One lysine stands out at this site: it is the only basic residue on a patch otherwise made of small, polar and greasy side chains, and an acid on the binder has an obvious reason to look for it. The patch belongs to a DUF2190 family protein from a Chloroflexota bacterium, and the sequence below may be only one domain of it. The binder is an antibody Fv, a heavy-chain and a light-chain variable domain. Nobody has made or assayed any of these molecules; the structures and the changes in binding alike are computed predictions.

Target sequence: MAALSGQKTVTTAGTAEALGSVNVQGPLMVKALTTNTGLAYIGNDGAGDVASTNGLPLLAGDVVVFDWVGNLASIMVDVAVDGEGVAWIVLDL

Starting binder sequence: VH: EVQLVQSGGGLVKPGGSLRLSCAASGITLSDIATSWVRQAPGKGLEWVSVIYAGGNTYYADSVKGRFTISRDNSKNTLYLQMNSLRAEDTAVYYCARPPDDYDFLDALAYWGQGTLVTVSS VL: DIQMTQSPSSLSASVGDRVTITCRASQSVYILLNWYQQKPGKAPKLLIYAASTLQSGVPSRFSGSGSETEFTLTISSLHPDDFATYYCQQNLDGSPWTFGQGTKVEIK

Here is the predicted structure of the unmutated complex.
Amino acid sequence: MAALSGQKTVTTAGTAEALGSVNVQGPLMVKALTTNTGLAYIGNDGAGDVASTNGLPLLAGDVVVFDWVGNLASIMVDVAVDGEGVAWIVLDL
Amino acid sequence: EVQLVQSGGGLVKPGGSLRLSCAASGITLSDIATSWVRQAPGKGLEWVSVIYAGGNTYYADSVKGRFTISRDNSKNTLYLQMNSLRAEDTAVYYCARPPDDYDFLDALAYWGQGTLVTVSS
Amino acid sequence: DIQMTQSPSSLSASVGDRVTITCRASQSVYILLNWYQQKPGKAPKLLIYAASTLQSGVPSRFSGSGSETEFTLTISSLHPDDFATYYCQQNLDGSPWTFGQGTKVEIK
């Protein structure tokens, strides 16, 4: 199986970045990187206009599952520590 | 070649303490998540705890407050400190780590040899 | 907690048989389901992760399928080396991760 997955790091803490530009069209898991020392923040820009700074906080190993994501650009990521981030994987084959 | 070599098991009375060790070679534990899983004699597998590379930890409810997972990066060794031990903690304890691909999925690809802990009066 | 229920609890089979083991989750785990093989006195061995991805070094006679709440491990043609206990495990929530109760495959 070739699962669609990737990683996203945020260069400057406090400046949210889109998770990516890939079309998913399905359920998605986002997980804070194992190497994070601070919080990652996740928001769904396309579903509820959640600001990235008010997003769901994740410590290393924490996950959030989105039941459906069209394009990764609809999800915003921020971090407490420069260069930290999240991994993501499409959950439906 | 990756090896996880465990030590520190034994017989202990209820209420006692024990520290398990899992020494790694061929991989740097500070780069990955590592877990403890236990198996009571004749029973199935039960996940116990995980420590992530960045230091964040999680515990099964059955051990929370009594067990502490930790890692010594200079010795490349994972530990499980077990306090207030009970008869139901009797098990073979395994350390385990994820596969090289998709390591963030937390599948347990590589396992130590197991260490028996017996909690008995 | 997400409960994982395997069926059957045990089975007897002959070399060359096709063997199917089922795992049911109490709620959707999407594809986050792993399968392990364990022989007496040995540590578990990862066979399948993410429902259908074969771990490196595992023979292709092992395959996994399913999603959501229903998952199947299949051994297409049983070998003498395959007599063992098999466990499914979900890891959707991160913690706690839960295992099925196991399925013992015995020679007959």
């Amino acid at each position: 199986m070739a699962a669609l997955s990737g990683q996203k790091t945020v260069t400057t803490a406090g400046t949210a970045e889109a998770l990516g530009s890939v079309n998913v069209q399905g359920p998605l898991m986002v997980k804070a990187l194992t190497t994070n020392t601070g919080l990652a923040y996740i928001g769904n820009d396309g579903a509820g206009d959640v600001a990235s700074t008010n997003g769901l906080p994740l410590l290393a190993g924490d996950v959030v599952v989105f039941d459906w994501v069209g394009n990764l650009a609809s999800i915003m990521v921020d971090v407490a520590v420069d260069g930290e981030g999240v991994a993501w994987i499409v959950l439906d084959l | 070649e990756v090896q996880l070599v465990q030590s520190g098991g034994g017989l202990v009375k209820p209420g006692g303490s024990l520290r398990l060790s899992c020494a790694a070679s061929g991989i740097t534990l500070s780069d990955i998540a590592t877990s403890w899983v236990r198996q009571a004699p004749g029973k199935g597998l039960e996940w116990v705890s995980v420590i992530y590379a960045g230091g964040n930890t999680y515990y099964a409810d059955s051990v929370k407050g009594r067990f502490t997972i930790s890692r010594d990066n200079s010795k490349n060794t994972l530990y499980l400190q077990m306090n207030s031990l009970r008869a139901e903690d009797t098990a073979v304890y395994y350390c385990a780590r994820p596969p090289d691909d998709y390591d963030f999925l937390d599948a347990l690809a590589y396992w130590g040899q197991g260490t028996l802990v017996t909690v008995s009066s | 907690d997400i409960q994982m229920t395997q069926s059957p609890s045990s089975l007897s089979a002959s070399v060359g048989d096709r063997v199917t083991i089922t795992c049911r989750a109490s709620q959707s785990v999407y594809i986050l389901l792993n399968w392990y093989q364990q022989k007496p006195g040995k540590a578990p061995k990862l066979l399948i992760y993410a429902a259908s991805t074969l771990q490196s070094g595992v023979p292709s006679r092992f395959s996994g399928s399913g999603s959501e709440t229903e998952f199947t491990l299949t051994i297409s043609s049983l070998h003498p080396d395959d007599f063992a206990t098999y466990y499914c495990q979900q890891n959707l929530d991160g913690s706690p991760w839960t295992f099925g109760q196991g399925t013992k495959v015995e020679i007959k």

Antibody residues are counted straight along each chain, not by an antibody numbering scheme. The lysine is the target's Lys31. In the starting model, heavy-chain Asp106 formed a salt bridge with it, and the backbone of heavy-chain Phe104 hydrogen-bonded to it while the Phe104 ring lay against the target's Met29, Ala87 and Ile89. Heavy-chain residues 52 to 58 covered a second region, the target's Thr34 to Asn36 and Leu59 to Asp62. The light chain sat mostly over the target's Met29, Val65 and Leu91. Each round tried one or two swaps on the working design, the best version so far.

The first round combined heavy-chain p.Phe104Tyr with heavy-chain p.Asp106Leu, changing both residues that met Lys31. Should the pair be adopted, the target was predicted to be held more weakly, so the starting binder remained the working design. The model could not place either new side chain dependably. A likely reason is that leucine has no charge to offer the target's lysine, but the two swaps came together and their shares cannot be separated.

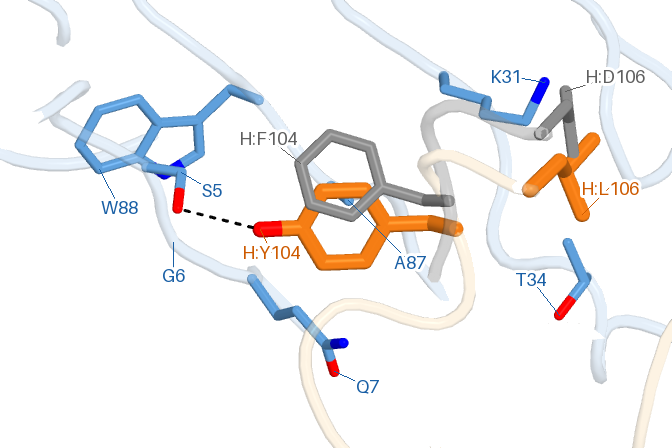
Heavy-chain p.Phe104Tyr and p.Asp106Leu, with the old side chains in gray, the new ones in orange and the target's Ser5, Gly6, Gln7, Lys31, Thr34, Ala87 and Trp88 in blue. Throughout, dashed lines are the polar contacts of just the one model drawn; some don't hold up in repeat predictions, and the text doesn't count them.

The second round paired heavy-chain p.Ala53Pro with light-chain p.Gly94Val. Ala53 had exchanged backbone hydrogen bonds with the target's Thr34 and rested against Thr34 and Thr35; light-chain Gly94 had no steady contact. Predicted outcome of the pair: it stabilizes the complex with the target. Both swaps were carried forward. Pro53 kept its contact with the two threonines but gave up the backbone hydrogen bonds, Val94 only grazed the target's Gly61, and the side chain of heavy-chain Tyr58 gained a hydrogen bond to the backbone of the target's Ala60. These contacts do not fully explain the gain; a stiffer loop at Pro53 may have contributed.

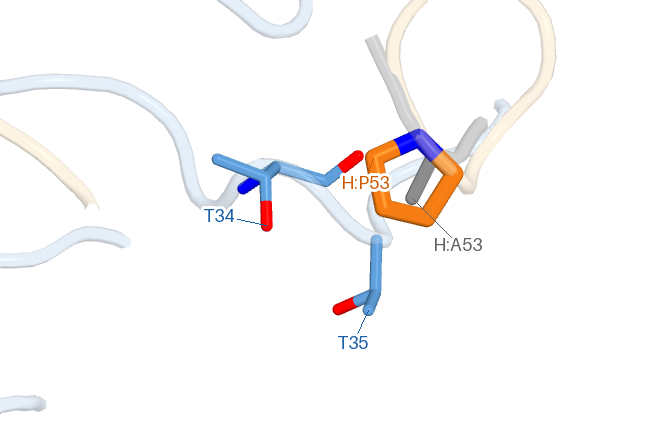
Heavy-chain p.Ala53Pro beside the target's Thr34 and Thr35.

Next came heavy-chain p.Gly54Asp together with heavy-chain p.Asn56Thr. Gly54 paired backbone to backbone with the target's Thr34, while Asn56 lay against Leu59 and hydrogen-bonded to the backbone of Ala60. Probably, this pair would leave the binder holding the target far less tightly, and the working design stood. Neither new residue settled into a reliable position. Aspartate puts bulk and charge where glycine had no side chain at all, which may have hindered the close backbone approach, though the threonine could also have contributed.

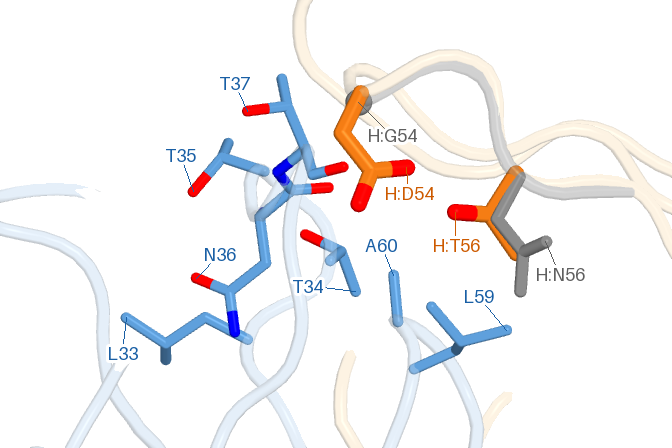
Heavy-chain p.Gly54Asp and p.Asn56Thr, laid onto the earlier design's pose, with the target's Leu33, Thr34, Thr35, Asn36, Thr37, Leu59 and Ala60.

The fourth round joined heavy-chain p.Pro53Lys to heavy-chain p.Phe104Tyr. Pro53 sat against the target's Thr34 and Thr35; Phe104 covered Met29, Ala87 and Ile89 and held Lys31 through its backbone. According to the structural model, the two together sharply decreased predicted binding to the target, and neither was kept. Once more, no trustworthy placement emerged for the new side chains. One plausible cost was swapping a compact, nonpolar proline for a long, charged lysine, but the tyrosine was changed in the same step.

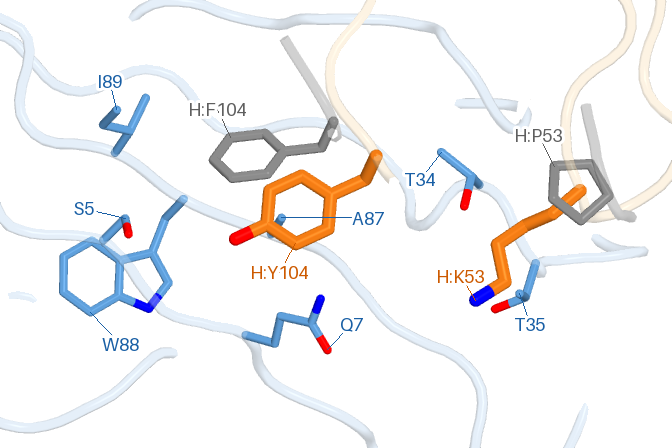
Heavy-chain p.Phe104Tyr and p.Pro53Lys, laid onto the earlier design's pose, with the target's Ser5, Gln7, Thr34, Thr35, Ala87, Trp88 and Ile89.

Heavy-chain p.Gly54Asn and light-chain p.Thr53Asn followed. Gly54 still made its backbone pairing with the target's Thr34, and light-chain Thr53 touched the target's Met1 and hydrogen-bonded to its backbone. Should both be adopted, the target was expected to be held much more weakly, and the working design did not change. Neither asparagine could be positioned with confidence. Asparagine is uncharged, so added size at position 54 is a reasonable suspect, with the light-chain swap as a possible accomplice.

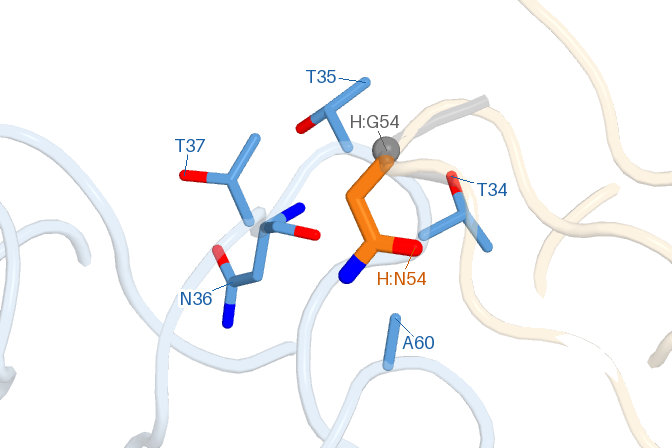
Heavy-chain p.Gly54Asn, laid onto the earlier design's pose, with the target's Thr34, Thr35, Asn36, Thr37 and Ala60.

Two heavy-chain aromatics were cut back in the sixth round, by p.Tyr52Ala and p.Phe104Leu. Tyr52 rested on the target's Thr34, Ala60 and Gly61, and Phe104 on Met29, Ala87 and Ile89. Predicted outcome of the pair: it strongly destabilizes the complex with the target. Both were dropped, and the model offered no dependable pose for either replacement. Each swap removed an aromatic ring from the interface, and the lost contact area probably mattered, though how much each ring was worth remains unknown.

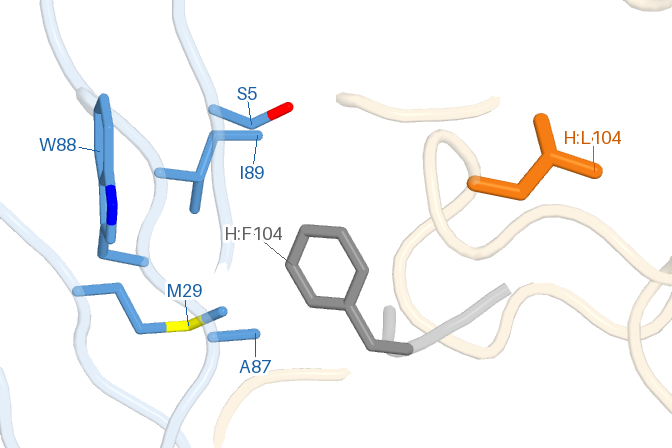
Heavy-chain p.Phe104Leu, laid onto the earlier design's pose, with the target's Ser5, Met29, Ala87, Trp88 and Ile89.

The seventh round made a single change, light-chain p.Val94Arg, at the residue that had only skimmed the target's Gly61. Probably, it would leave the binder binding the target more tightly, and Arg94 joined the working design. In the model it formed a salt bridge with the target's Asp62 and hydrogen bonds to the backbones of Ala60 and Gly61. Its neighbors adjusted: heavy-chain Asn56 moved its hydrogen bond from the backbone of Ala60 to that of Asn36, and Tyr58 let go of Asp62 while keeping the Ala60 backbone. The likely reason is simple charge pairing, a positive side chain meeting the target's acid.

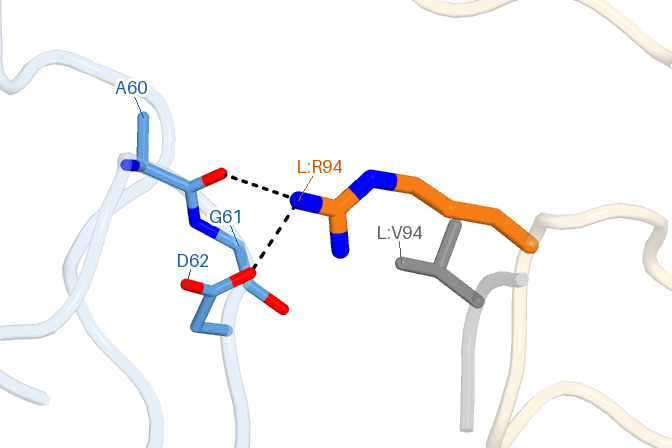
Light-chain p.Val94Arg with the target's Ala60, Gly61 and Asp62.

Heavy-chain p.Gly54Ser was then tried alone, at the glycine whose backbone paired with the target's Thr34. According to the structural model, it decreased predicted binding to the target, so glycine stayed. Ser54 kept the backbone pairing, yet the whole pose shifted: Asn56 lost its contacts with Asn36 and Ala60, and Tyr52 came away from Ala60. Tyr58 regained Asp62 and Phe104 regained Met29 and Ile89, without rescuing the result. Even a small side chain here seems to disturb the fit.

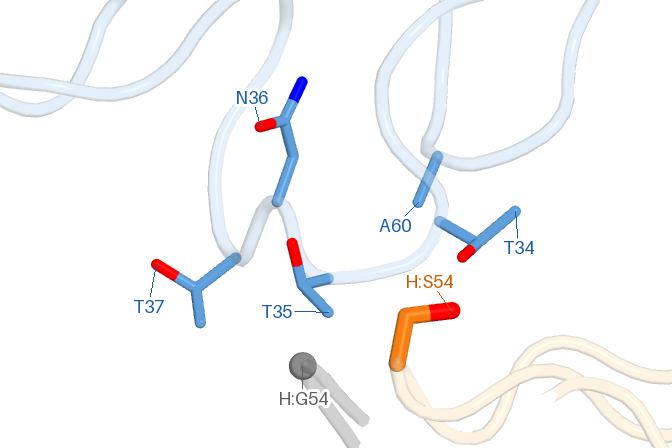
Heavy-chain p.Gly54Ser with the target's Thr34, Thr35, Asn36, Thr37 and Ala60.

The ninth round was heavy-chain p.Tyr58Arg, replacing a tyrosine whose side chain hydrogen-bonded to the backbone of the target's Ala60. Should it be adopted, the target was predicted to be held far more weakly, and Tyr58 was retained. Arg58 did form a salt bridge with the target's Asp62, but light-chain Arg94 lost its own. The two arginines probably competed for one acid, so the new charge added little and cost the tyrosine's contact.

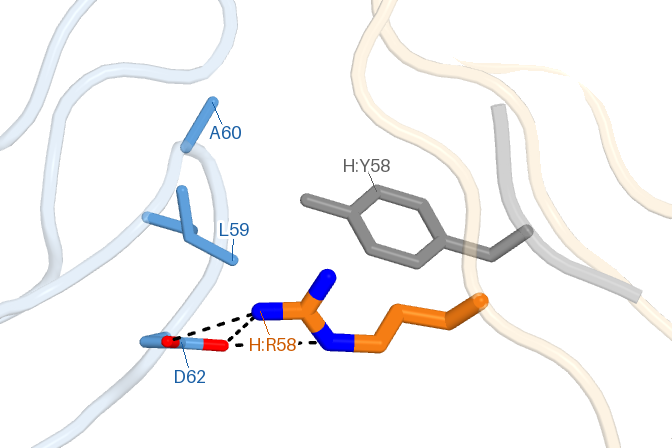
Heavy-chain p.Tyr58Arg with the target's Leu59, Ala60 and Asp62.

Heavy-chain p.Tyr58Trp tested the same position, and the same hydrogen bond to the Ala60 backbone, with a larger aromatic. Predicted outcome: it destabilizes the complex with the target. The working design kept its tyrosine. Trp58 preserved the hydrogen bond and lay against Asp62, but Asn56 lost its hydrogen bond to the backbone of Asn36, and light-chain Tyr30 exchanged Met29 for Pro27. The extra bulk of tryptophan may have pushed neighboring contacts out of place.

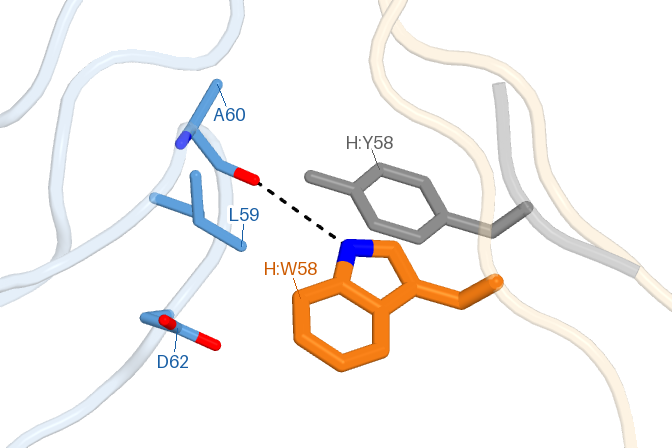
Heavy-chain p.Tyr58Trp with the target's Leu59, Ala60 and Asp62.

The next round set heavy-chain p.Tyr102Phe beside light-chain p.Ile31Val. Tyr102 by now only brushed the target's Ala3 and Ser5, while Ile31 sat against Leu91. Probably, the pair would leave the binder binding the target less tightly, and neither was kept. Phe102 turned to Ile89, but Val31 made only glancing contact with Leu91 and Leu93, and light-chain Tyr30 lost Met29 and Leu91. The smaller valine may have filled the greasy surface less well; the phenylalanine's share is unclear.

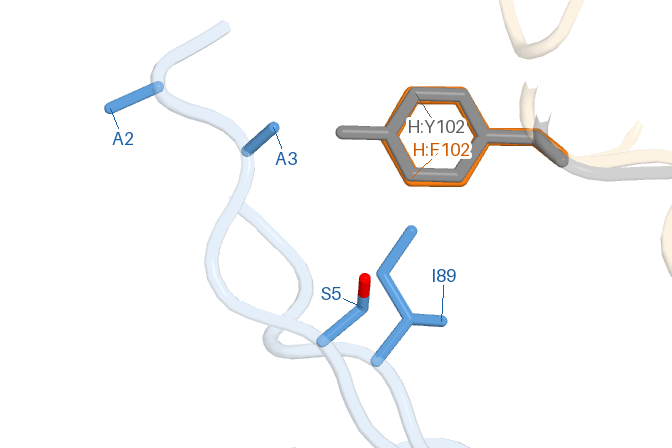
Heavy-chain p.Tyr102Phe with the target's Ala2, Ala3, Ser5 and Ile89.

Heavy-chain p.Tyr58His and light-chain p.Tyr30Arg were tried together. Tyr58 held the Ala60 backbone, and light-chain Tyr30 covered the target's Met29, Val65 and Leu91. According to the structural model, the pair greatly decreased predicted binding to the target, and both tyrosines stayed. The replacements had no reliable placement. A charged arginine is a poor match for the nonpolar surface that Tyr30 had covered, which may account for part of the loss.

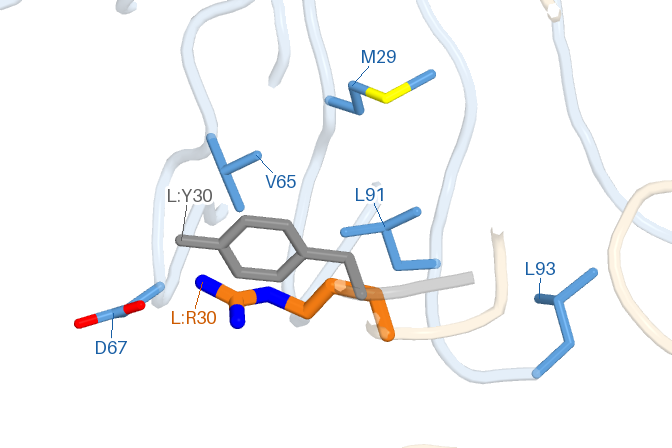
Light-chain p.Tyr30Arg with the target's Met29, Val65, Asp67, Leu91 and Leu93.

Heavy-chain p.Pro53Leu went in with light-chain p.Arg94Lys. Pro53 rested on the target's Thr34 and Thr35; Arg94 held Asp62 by a salt bridge and the backbones of Ala60 and Gly61 by hydrogen bonds. Should these swaps be adopted, the target was expected to be held far more weakly, and the working design survived unchanged. Leu53 kept both threonines and even restored a backbone pairing with Thr34. Lys94, however, kept only the Gly61 backbone, and the pose shifted. Losing the salt bridge to Asp62 is the likeliest cost, though the leucine cannot be cleared.

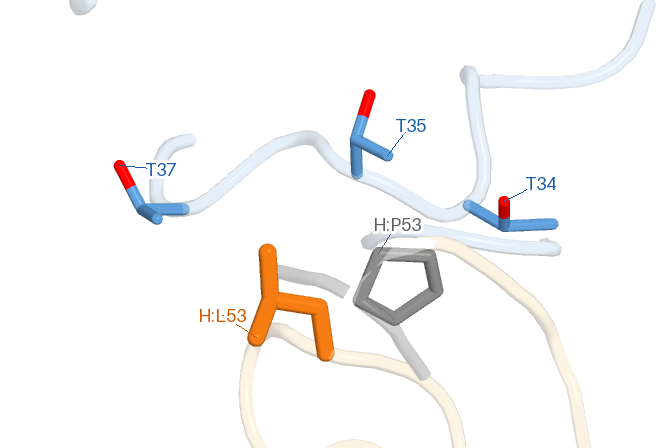
Heavy-chain p.Pro53Leu with the target's Thr34, Thr35 and Thr37.

Heavy-chain p.Tyr52Arg and light-chain p.Leu32Tyr came next. Tyr52 lay over the target's Thr34, Ala60 and Gly61, and Leu32 against Met29. Predicted outcome of the pair: it strongly destabilizes the complex with the target. Neither was adopted, and neither could be placed with any assurance. Tyrosine is larger and more polar than the leucine that met Met29, and arginine lacks the aromatic ring of Tyr52; either change could have hurt.

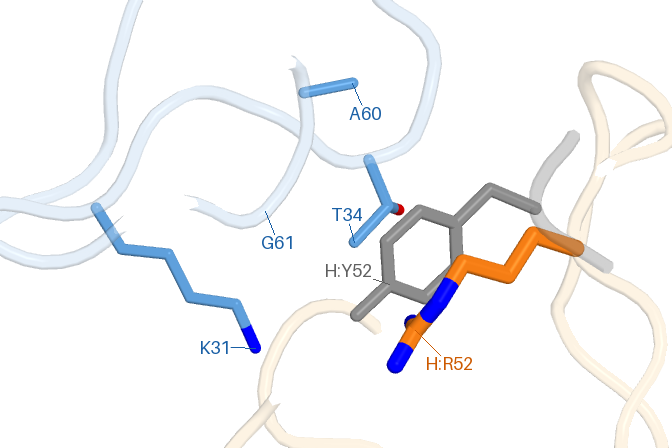
Heavy-chain p.Tyr52Arg with the target's Lys31, Thr34, Ala60 and Gly61.

Another round coupled heavy-chain p.Ala33Pro with heavy-chain p.Leu105Phe. Ala33 had no steady contact, and Leu105 merely skimmed the target's Lys31. Probably, the pair would leave the binder binding the target more tightly, and both entered the working design. Pro33 now rested on Thr34, and Phe105 lightly touched Met29, Lys31 and Ile89. Nearby, heavy-chain Asp103 gained a hydrogen bond to Gln7 and Phe104 reached Trp88 and Ile89, while light-chain Tyr30 gave up Met29. Added nonpolar surface on the heavy chain may explain the gain, but the two swaps were not separated.

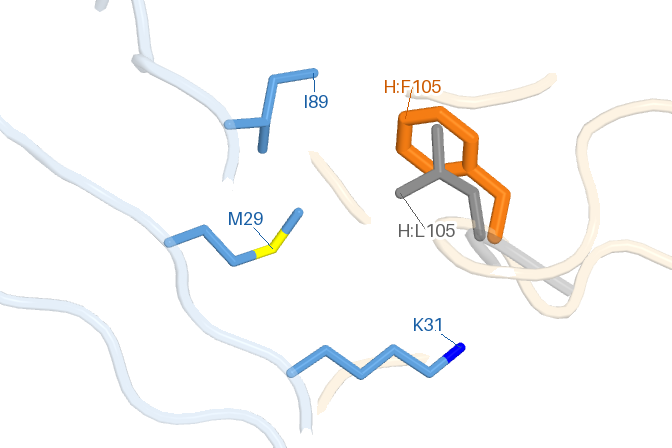
Heavy-chain p.Leu105Phe with the target's Met29, Lys31 and Ile89.

That was the last round, and its product was the overall best: the starting binder with heavy-chain p.Ala33Pro, p.Ala53Pro and p.Leu105Phe, and light-chain p.Gly94Arg, reached by way of valine. It was predicted to bind far better than the start, with a confidently modelled interface.

Final binder sequence: VH: EVQLVQSGGGLVKPGGSLRLSCAASGITLSDIPTSWVRQAPGKGLEWVSVIYPGGNTYYADSVKGRFTISRDNSKNTLYLQMNSLRAEDTAVYYCARPPDDYDFFDALAYWGQGTLVTVSS VL: DIQMTQSPSSLSASVGDRVTITCRASQSVYILLNWYQQKPGKAPKLLIYAASTLQSGVPSRFSGSGSETEFTLTISSLHPDDFATYYCQQNLDRSPWTFGQGTKVEIK

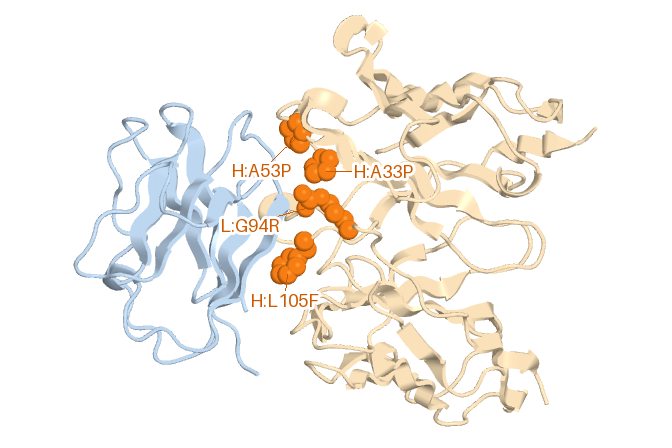
The whole final complex, with the target in pale blue, the binder in pale orange and the side chains that differ from the start as orange spheres.

What the predictions favor for this target is a binder that matches each part of the patch in kind. Around the target's Thr34, they favor a bare glycine at heavy-chain 54: serine alone was worse, and aspartate and asparagine, each with a partner swap, were far worse. Beside it, proline suited heavy-chain 53 better than the lysine or leucine tried, though never in isolation, and proline at 33 came with a gain it shared with Phe105.

Near the target's Ala60 and Asp62, tyrosine at heavy-chain 58 is the clearest preference, since tryptophan and arginine each lost ground on their own. Asp62 itself favors an arginine from light-chain 94, the one gain pinned to a single swap; lysine there looked poorer, with some doubt because Pro53 changed too. A second arginine reaching for the same acid is best avoided.

At the target's Lys31 and the greasy surface around it, the predictions favor keeping an acid at heavy-chain 106 and phenylalanine at 104. Tyrosine and leucine at 104 both appeared only in losing pairs, so that advice is tentative. The same caution covers the aromatic ring at heavy-chain 52, the asparagine at 56, and light-chain Tyr30, Ile31 and Leu32, which face the target's Met29, Val63, Val65 and Leu91. Polar or charged replacements there, or smaller ones, came only with predicted losses, and none was tested alone.